Designing a minibinder against a Streptomyces polymorphic toxin-type HINT domain-containing protein

Target sequence: MRTRPCKCFLAGTDVLMADGKTTKNIEDVELGDKVLATDPKPGETSPHEVTRLIRTEGDKNFNELSIAAPNGIEHLTATHEHPFWAPSEHDWVPAGDLKPGMTLRTDDGSTVIVTRNRAFTKQTRTYNLTIDKLHTYYVLAGSTPVLVHNSGDDARFRYLDRPGFSN

Starting binder: QKSRREELMDAIEDLLAKLARLMKKIRKYNPELAERFLARIVKLLRRYAENPNDAERVLRELRRIKREMKRELRRLRRRRRRSSSQ

Co-folded model of the target and the binder:
Amino acid sequence: MRTRPCKCFLAGTDVLMADGKTTKNIEDVELGDKVLATDPKPGETSPHEVTRLIRTEGDKNFNELSIAAPNGIEHLTATHEHPFWAPSEHDWVPAGDLKPGMTLRTDDGSTVIVTRNRAFTKQTRTYNLTIDKLHTYYVLAGSTPVLVHNSGDDARFRYLDRPGFSN
Amino acid sequence: QKSRREELMDAIEDLLAKLARLMKKIRKYNPELAERFLARIVKLLRRYAENPNDAERVLRELRRIKREMKRELRRLRRRRRRSSSQ
Repeated sequence: MRTRPCKCFLAGTDVLMADGKTTKNIEDVELGDKVLATDPKPGETSPHEVTRLIRTEGDKNFNELSIAAPNGIEHLTATHEHPFWAPSEHDWVPAGDLKPGMTLRTDDGSTVIVTRNRAFTKQTRTYNLTIDKLHTYYVLAGSTPVLVHNSGDDARFRYLDRPGFSN
Repeated sequence: QKSRREELMDAIEDLLAKLARLMKKIRKYNPELAERFLARIVKLLRRYAENPNDAERVLRELRRIKREMKRELRRLRRRRRRSSSQ
């Protein structure tokens, strides 16, 4: 019955490391690793440190996002609550609220287009990271890194603090 | 096997991936032009999301945008070659 809200990714989700080139599976990231992070306002990108590793068990609501990228249609699965930076909306948008035609930011500042969003429920372990200072990082949809937030606590963005709704 | 609607959606997605490749190439020469094409594509997809029965029209308009992007890319590449003094 009950799903547990979290801002999380499946095992096997790749995280873009600080060099902007190498990746690690999110479950293999270690405390003290540096990842590439961007503050989308003003768009500044720099390395930042992983300060916490988060592992969550239980039933969860997921969204499988499809995006149109130069290499083809690529996929990324996140929990419903996980915020993505959406330049088309000029704000953070939870995975569950991403609609076809919305855009996501990539590591080089370009954008990709969301084409589909498939909701499903699954019981599995999921992962998130806490990133020092900026609280953002990049996860890969196939070969395309997209900008995500690990926290709801940024006063500059109204949608990051929205109350959870699903159980 | 696949319904007509599913075939059209697949065609739209395949075309969007091709447009993404073209946009990446255009962006190397003229980022502002790439953004203008992106804005047109986003607007078209939002119209489709509001009225899914327009899939054939959306596909035709995306194909027109692709032709325009190809023309602009050729023009940009021709200009670059003259500037490079091969």

All structures and binding effects described here are predicted by computation, not measured.

What do Ala34→Tyr and Ala49→Phe do to the starting binder? The modelled interface improves, and the pair becomes the running best. Ala34 had no lasting contact, whereas Tyr34 hydrogen-bonds to target Thr111, including its backbone. Phe49 rests on target Pro100, which alanine only grazed. Either substitution could account for the gain.

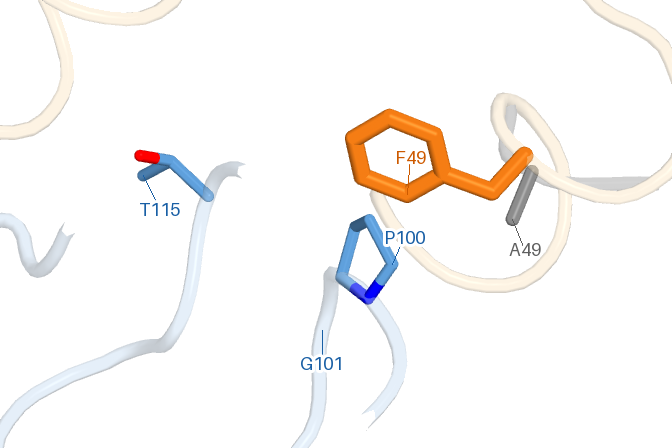
Ala49→Phe beside target Pro100, Gly101 and Thr115, with the old side chain gray, the new one orange and target residues blue. Dashes in these pictures mark polar contacts in a single prediction; the description keeps to bonds found in a majority of the models.

How does the running best respond to Leu16→Ile, Arg21→Met and Arg27→Lys? It ranks far worse, so none is kept. Ile16 gains packing on target Ala68 and Ile113, but Met21 lacks arginine's hydrogen bond to the target's Pro70 backbone. Lys27 trades a salt bridge and backbone hydrogen bond with target Asp108 for a bond to the Gly109 backbone. The lost polar contacts may outweigh the added packing.

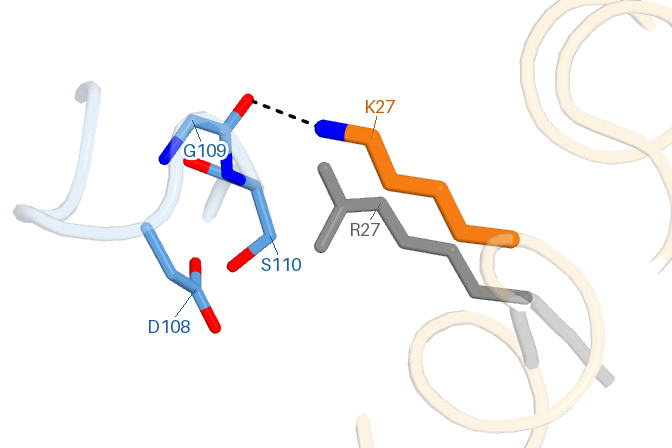
Arg27→Lys near target Asp108, Gly109 and Ser110.

What about Asp10→Gly, Glu13→Tyr, Leu38→Trp and Phe49→Leu? The predicted effect is negative, and the set is dropped. Both binder acids lose their salt bridges to target Arg116. Leu49 still meets target Pro100, while bulky Trp38 reaches Ala68, Ala69 and Pro70. The pose shifts, taking binder Ala17 and Ala20 off their target partners.

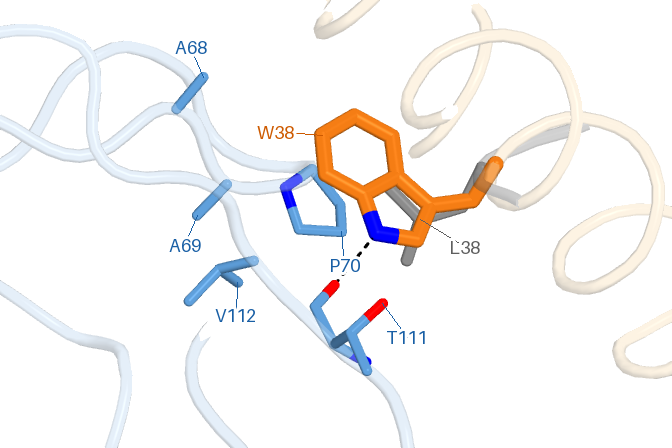
Leu38→Trp among target Ala68, Ala69, Pro70, Thr111 and Val112, with the old binder laid onto the new pose.

What happens with Val42→Ala and Phe49→Ala? The ranking is about the same, and the running best stands. Binder position 42 only skims the target either way, and Ala49 here packs on target Pro100, suggesting that the aromatic ring is dispensable.

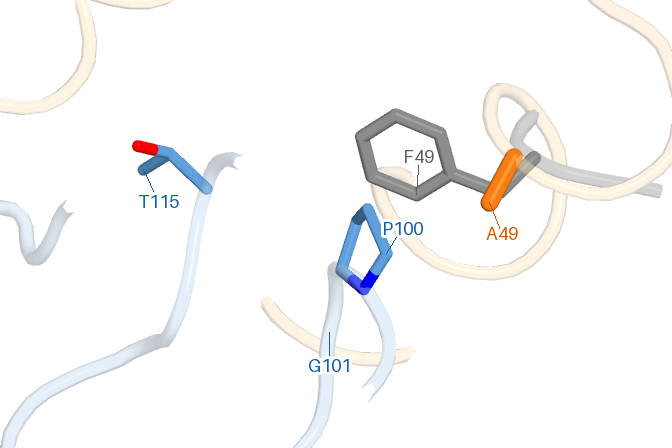
Phe49→Ala beside target Pro100, Gly101 and Thr115.

How do Ala17→Val, Leu38→Val, Arg46→Lys and Arg80→Ala fare? They are computed to be favorable and all enter the running best. Val17 extends alanine's contact with target Gly72 to Ala68 and Ile73. Val38 gives up leucine's packing on target Thr111 and Ile113, Lys46 keeps the salt bridge to target Glu89, and position 80 makes no steady contact. Valine's fuller fit at 17 is a plausible cause, though this round does not isolate it.

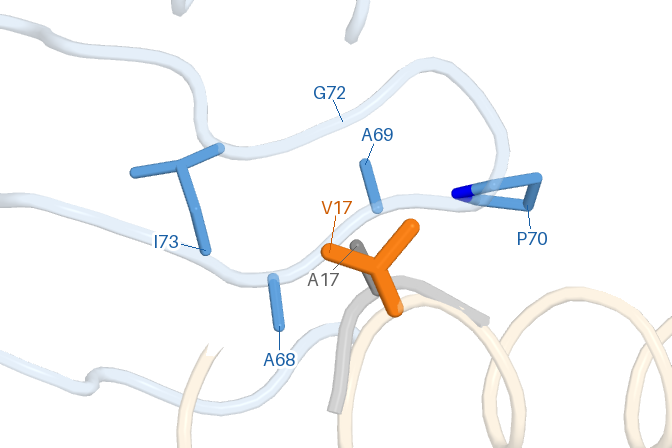
Ala17→Val against target Ala68, Gly72 and Ile73.

Where do Val17→Met and Leu45→Tyr lead? The design ranks far worse and is set aside. Met17 touches the same target residues as valine, and Tyr45 adds target Pro100 to its Gly101 contact. Elsewhere, binder Met9 and Glu13 lose packing on target Thr115 and Arg116, respectively. The larger side chains may crowd the interface.

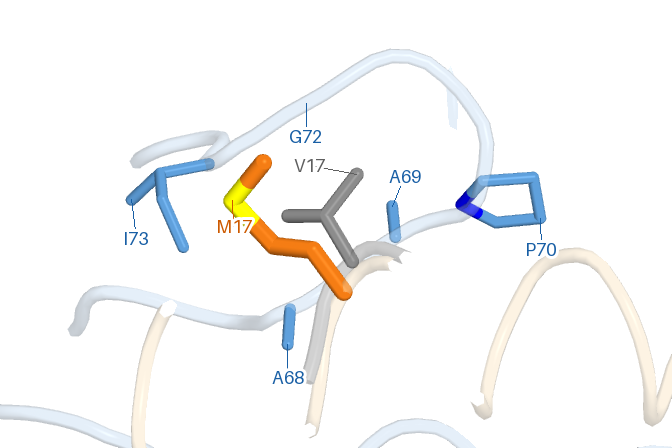
Val17→Met against target Ala68, Gly72 and Ile73.

Do Met9→Leu and Lys66→Arg change the picture? The predicted effect is neutral, and neither is adopted. Leu9 lets go of target Thr115 but still lies against Arg116, while binder position 66 has no stable target partner before or after.

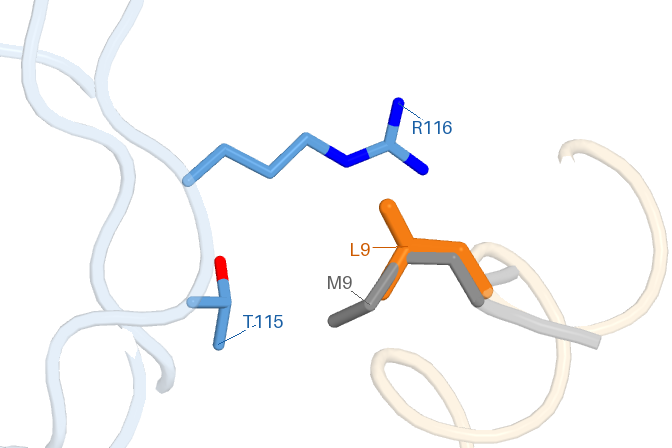
Met9→Leu next to target Thr115 and Arg116.

What comes of Arg21→Glu, Lys24→Leu, Arg27→Gln and Val38→Ile? The modelled interface deteriorates sharply, leaving the running best as it was. Leu24 retains packing on target Pro70, and Ile38 reaches target Ile113. However, Glu21 cannot donate arginine's hydrogen bond to the Pro70 backbone, and uncharged Gln27 merely brushes target Asp108. Losing the arginines is again a likely cause.

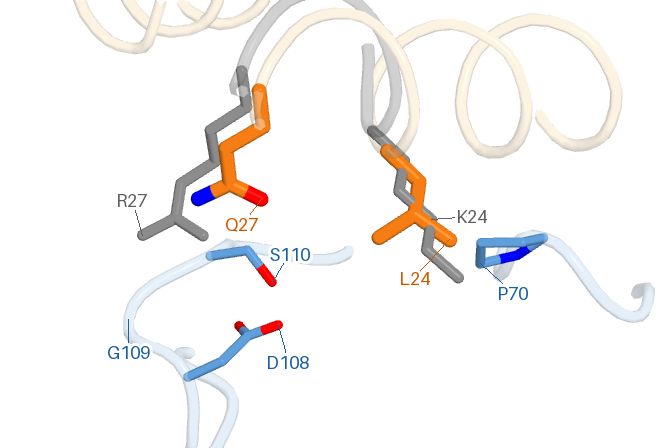
Arg27→Gln and Lys24→Leu near target Pro70, Asp108 and Ser110.

How does Glu13→Ile combine with Leu45→Tyr? The pair is expected to hurt and is discarded. Ile13 still packs on target Ile73 and Thr115, but cannot form glutamate's hydrogen bond to Thr115 or salt bridge to Arg116. Binder Met9 and Asp10 also lose Arg116. Tyr45 gains a hydrogen bond to the target's Thr115 backbone, apparently too little to compensate.

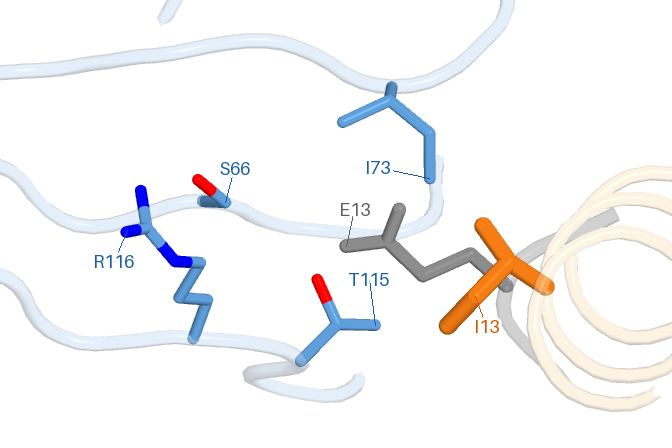
Glu13→Ile near target Ile73, Thr115 and Arg116.

What follows from Met9→Leu, Leu45→Met and Phe49→Ala? This combination ranks better and becomes the running best. Leu9 stays on target Arg116, Met45 on Gly101 and Ala49 on Pro100, while binder Lys46 gains packing on Gly101. The substitutions at 9 and 49 appeared in neutral rounds, which points tentatively to flexible Met45, but such similar contacts explain little.

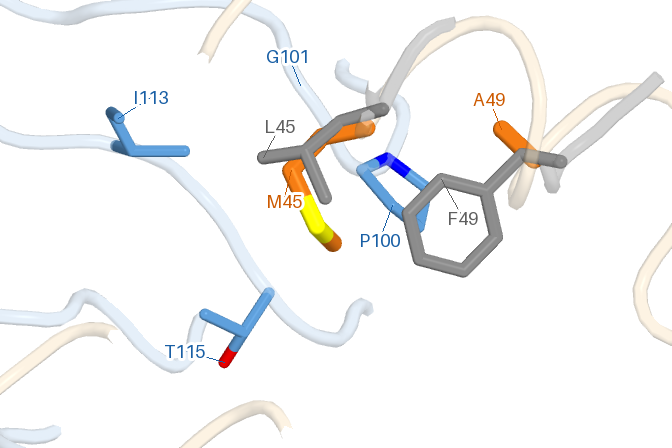
Leu45→Met and Phe49→Ala by target Pro100, Gly101, Ile113 and Thr115.

What is the effect of Leu16→Ala, Arg21→Glu, Arg27→Glu and Lys46→Arg? They are computed to be strongly unfavorable and are not retained. Binder position 16 remains peripheral, and Arg46 preserves the salt bridge to target Glu89, though not the Gly101 contact. Glu21 loses the hydrogen bond to target Pro70. Glu27 abandons target Asp108, whose like charge probably repels it, and binder Lys24 pairs with Asp108 instead.

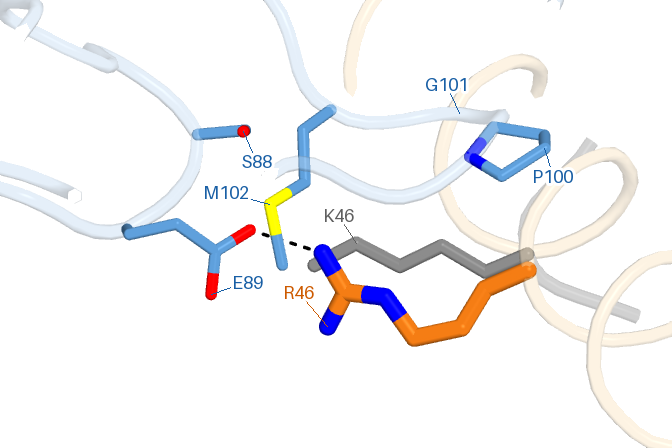
Lys46→Arg near target Glu89, Pro100 and Gly101.

And Glu13→Lys, Lys24→Glu and Tyr48→Asn? The design ranks worse, so the running best holds. The binder adopts a different pose, with Lys13 bridging to target Asp108, Glu24 moving from target Pro70 to Ser88, and Asn48 grazing target Gly72. A positive charge facing target Arg116 may disfavor the original arrangement.

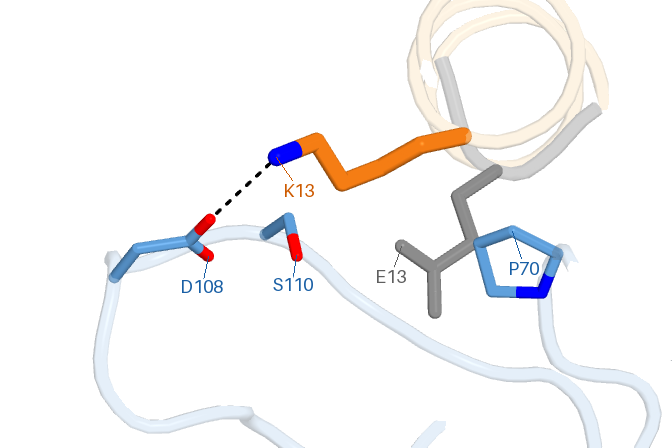
Glu13→Lys with target Pro70, Asp108 and Ser110, the old binder overlaid on the new pose.

What do Asp10→Gln, Lys18→Glu and Lys25→Arg bring? The ranking hardly moves, and they are left behind. Gln10 loses the salt bridge to target Arg116, but binder Glu6 forms one, perhaps standing in for it. Binder positions 18 and 25 make no sustained target contact.

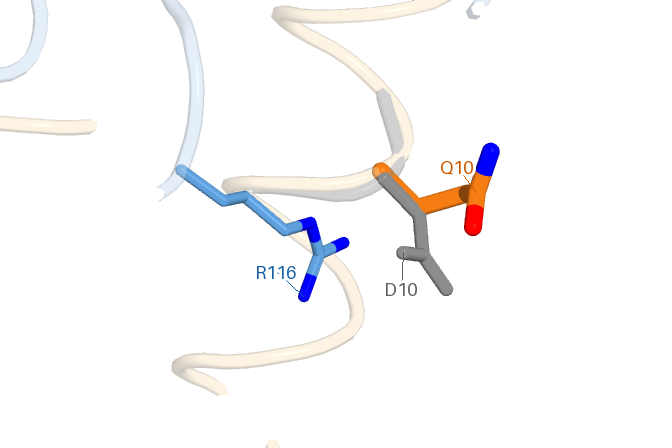
Asp10→Gln beside target Arg116.

How do Lys2→Glu, Lys24→Glu and Ile41→Glu turn out? The modelled interface is about as good as before, and the running best stays. Binder position 2 has no steady partner, while Glu24 and Glu41 preserve packing on target Pro70 and Ile113, presumably through their carbon stems. Since Glu24 is tolerated here, Lys13 becomes the likelier cause of the earlier change in pose.

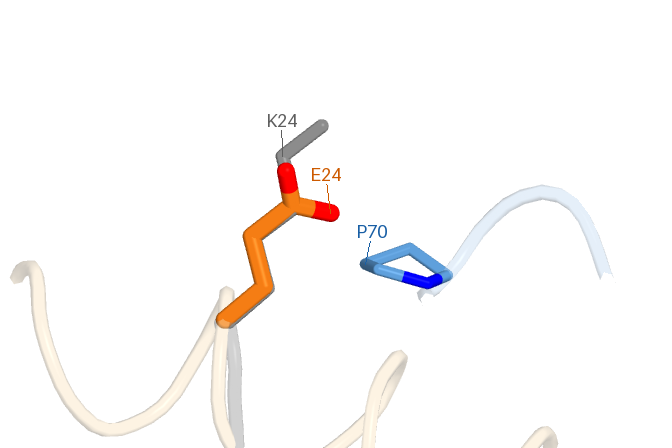
Lys24→Glu against target Pro70.

What results from Glu13→Gln, Tyr34→Leu, Lys46→Trp and Ala49→Tyr? The predicted effect is strongly negative, and none goes forward. Gln13 resembles glutamate in shape but lacks its charge, and only skims target Ile73, Thr115 and Arg116. Leu34 loses tyrosine's hold on target Ser110 and Thr111. Trp46 and Tyr49 reach target Lys99, but the salt bridges from binder 46 to Glu89 and binder Arg27 to Asp108 vanish. The blame cannot be assigned to one substitution.

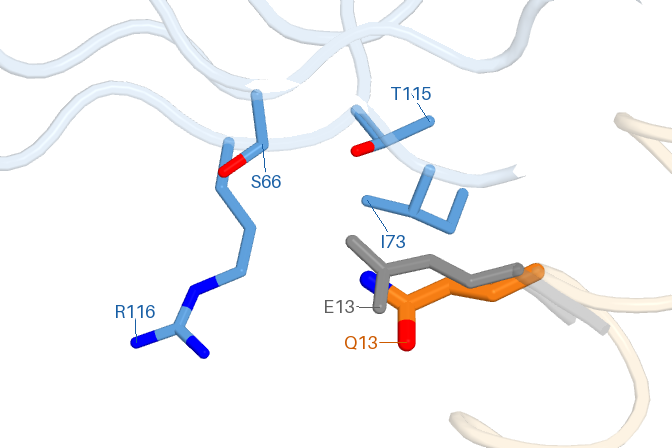
Glu13→Gln near target Ile73, Thr115 and Arg116.

What do Leu9→Val and Arg27→His do? They are expected to hurt and are passed over. Shorter Val9 scarcely reaches target Arg116. His27 still packs on target Ser110 but, shorter than arginine and mostly uncharged, no longer bonds to Asp108.

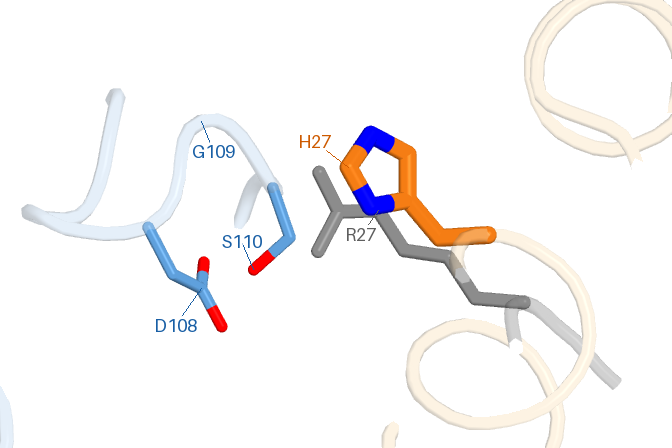
Arg27→His near target Asp108, Gly109 and Ser110.

How does Leu16→Phe pair with Arg27→Lys? The design ranks far worse, and the running best is unchanged. Phe16 gains packing on target Ile113 and Thr115, but Lys27 leaves target Asp108 and Ser110, and binder Ala20 and Lys24 come off target Pro70. Charge alone seems insufficient at 27, possibly because arginine's longer, forked side chain can engage both the acid and its backbone.

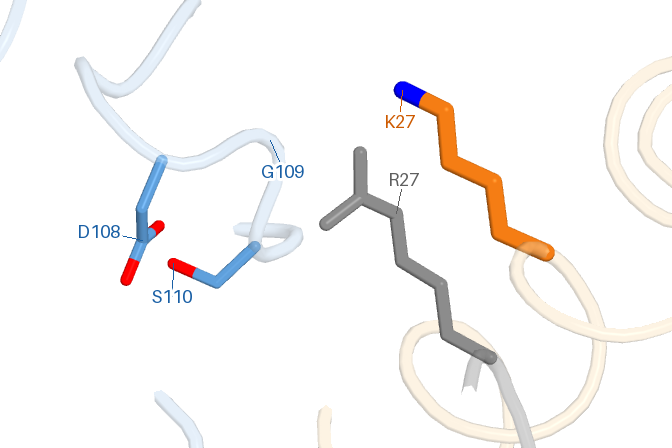
Arg27→Lys beside target Asp108, Gly109 and Ser110.

The best design overall comes from round ten. It carries Met9→Leu, Ala17→Val, Ala34→Tyr, Leu38→Val, Leu45→Met, Arg46→Lys and Arg80→Ala, with position 49 back to alanine. It ranks far better than the start, and its interface is predicted with confidence.

Final binder: QKSRREELLDAIEDLLVKLARLMKKIRKYNPELYERFVARIVKLMKRYAENPNDAERVLRELRRIKREMKRELRRLRRRARRSSSQ

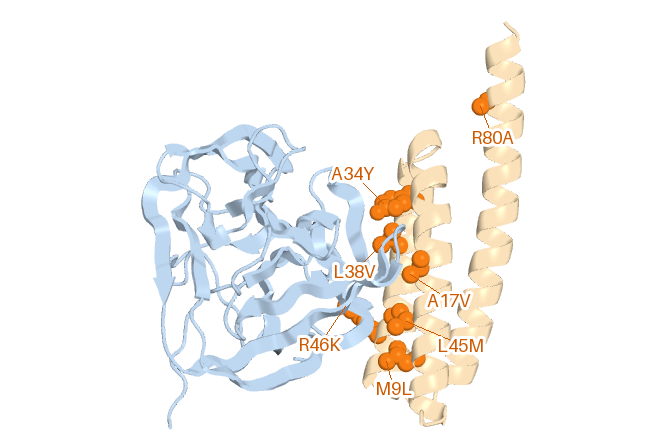
The whole final complex, with the target pale blue, the binder pale orange and side chains that differ from the start as orange spheres.

The predictions favor a binder whose first two helices hold this target through well-placed polar side chains. The clearest preferences are glutamate at 13, for target Thr115 and Arg116, and arginine at 27, for target Asp108. Every design replacing either ranks worse, although other substitutions always came along. Arginine at 21 for the target's Pro70 backbone, tyrosine at 34 for Thr111 and a positive side chain at 46 for Glu89 are also favored, on thinner evidence.

For packing, the models favor valine at binder position 17 against target Gly72 and Ile73, methionine at 45 against Gly101, and leucine or methionine at 9 against Arg116. Alanine suffices at 49, and binder positions 10, 24 and 41 appear more forgiving. The predictions argue against tyrosine at 45, against bulk such as methionine at 17 or tryptophan at 38, and above all against trading the polar contacts at 13 and 27 for extra hydrophobic surface.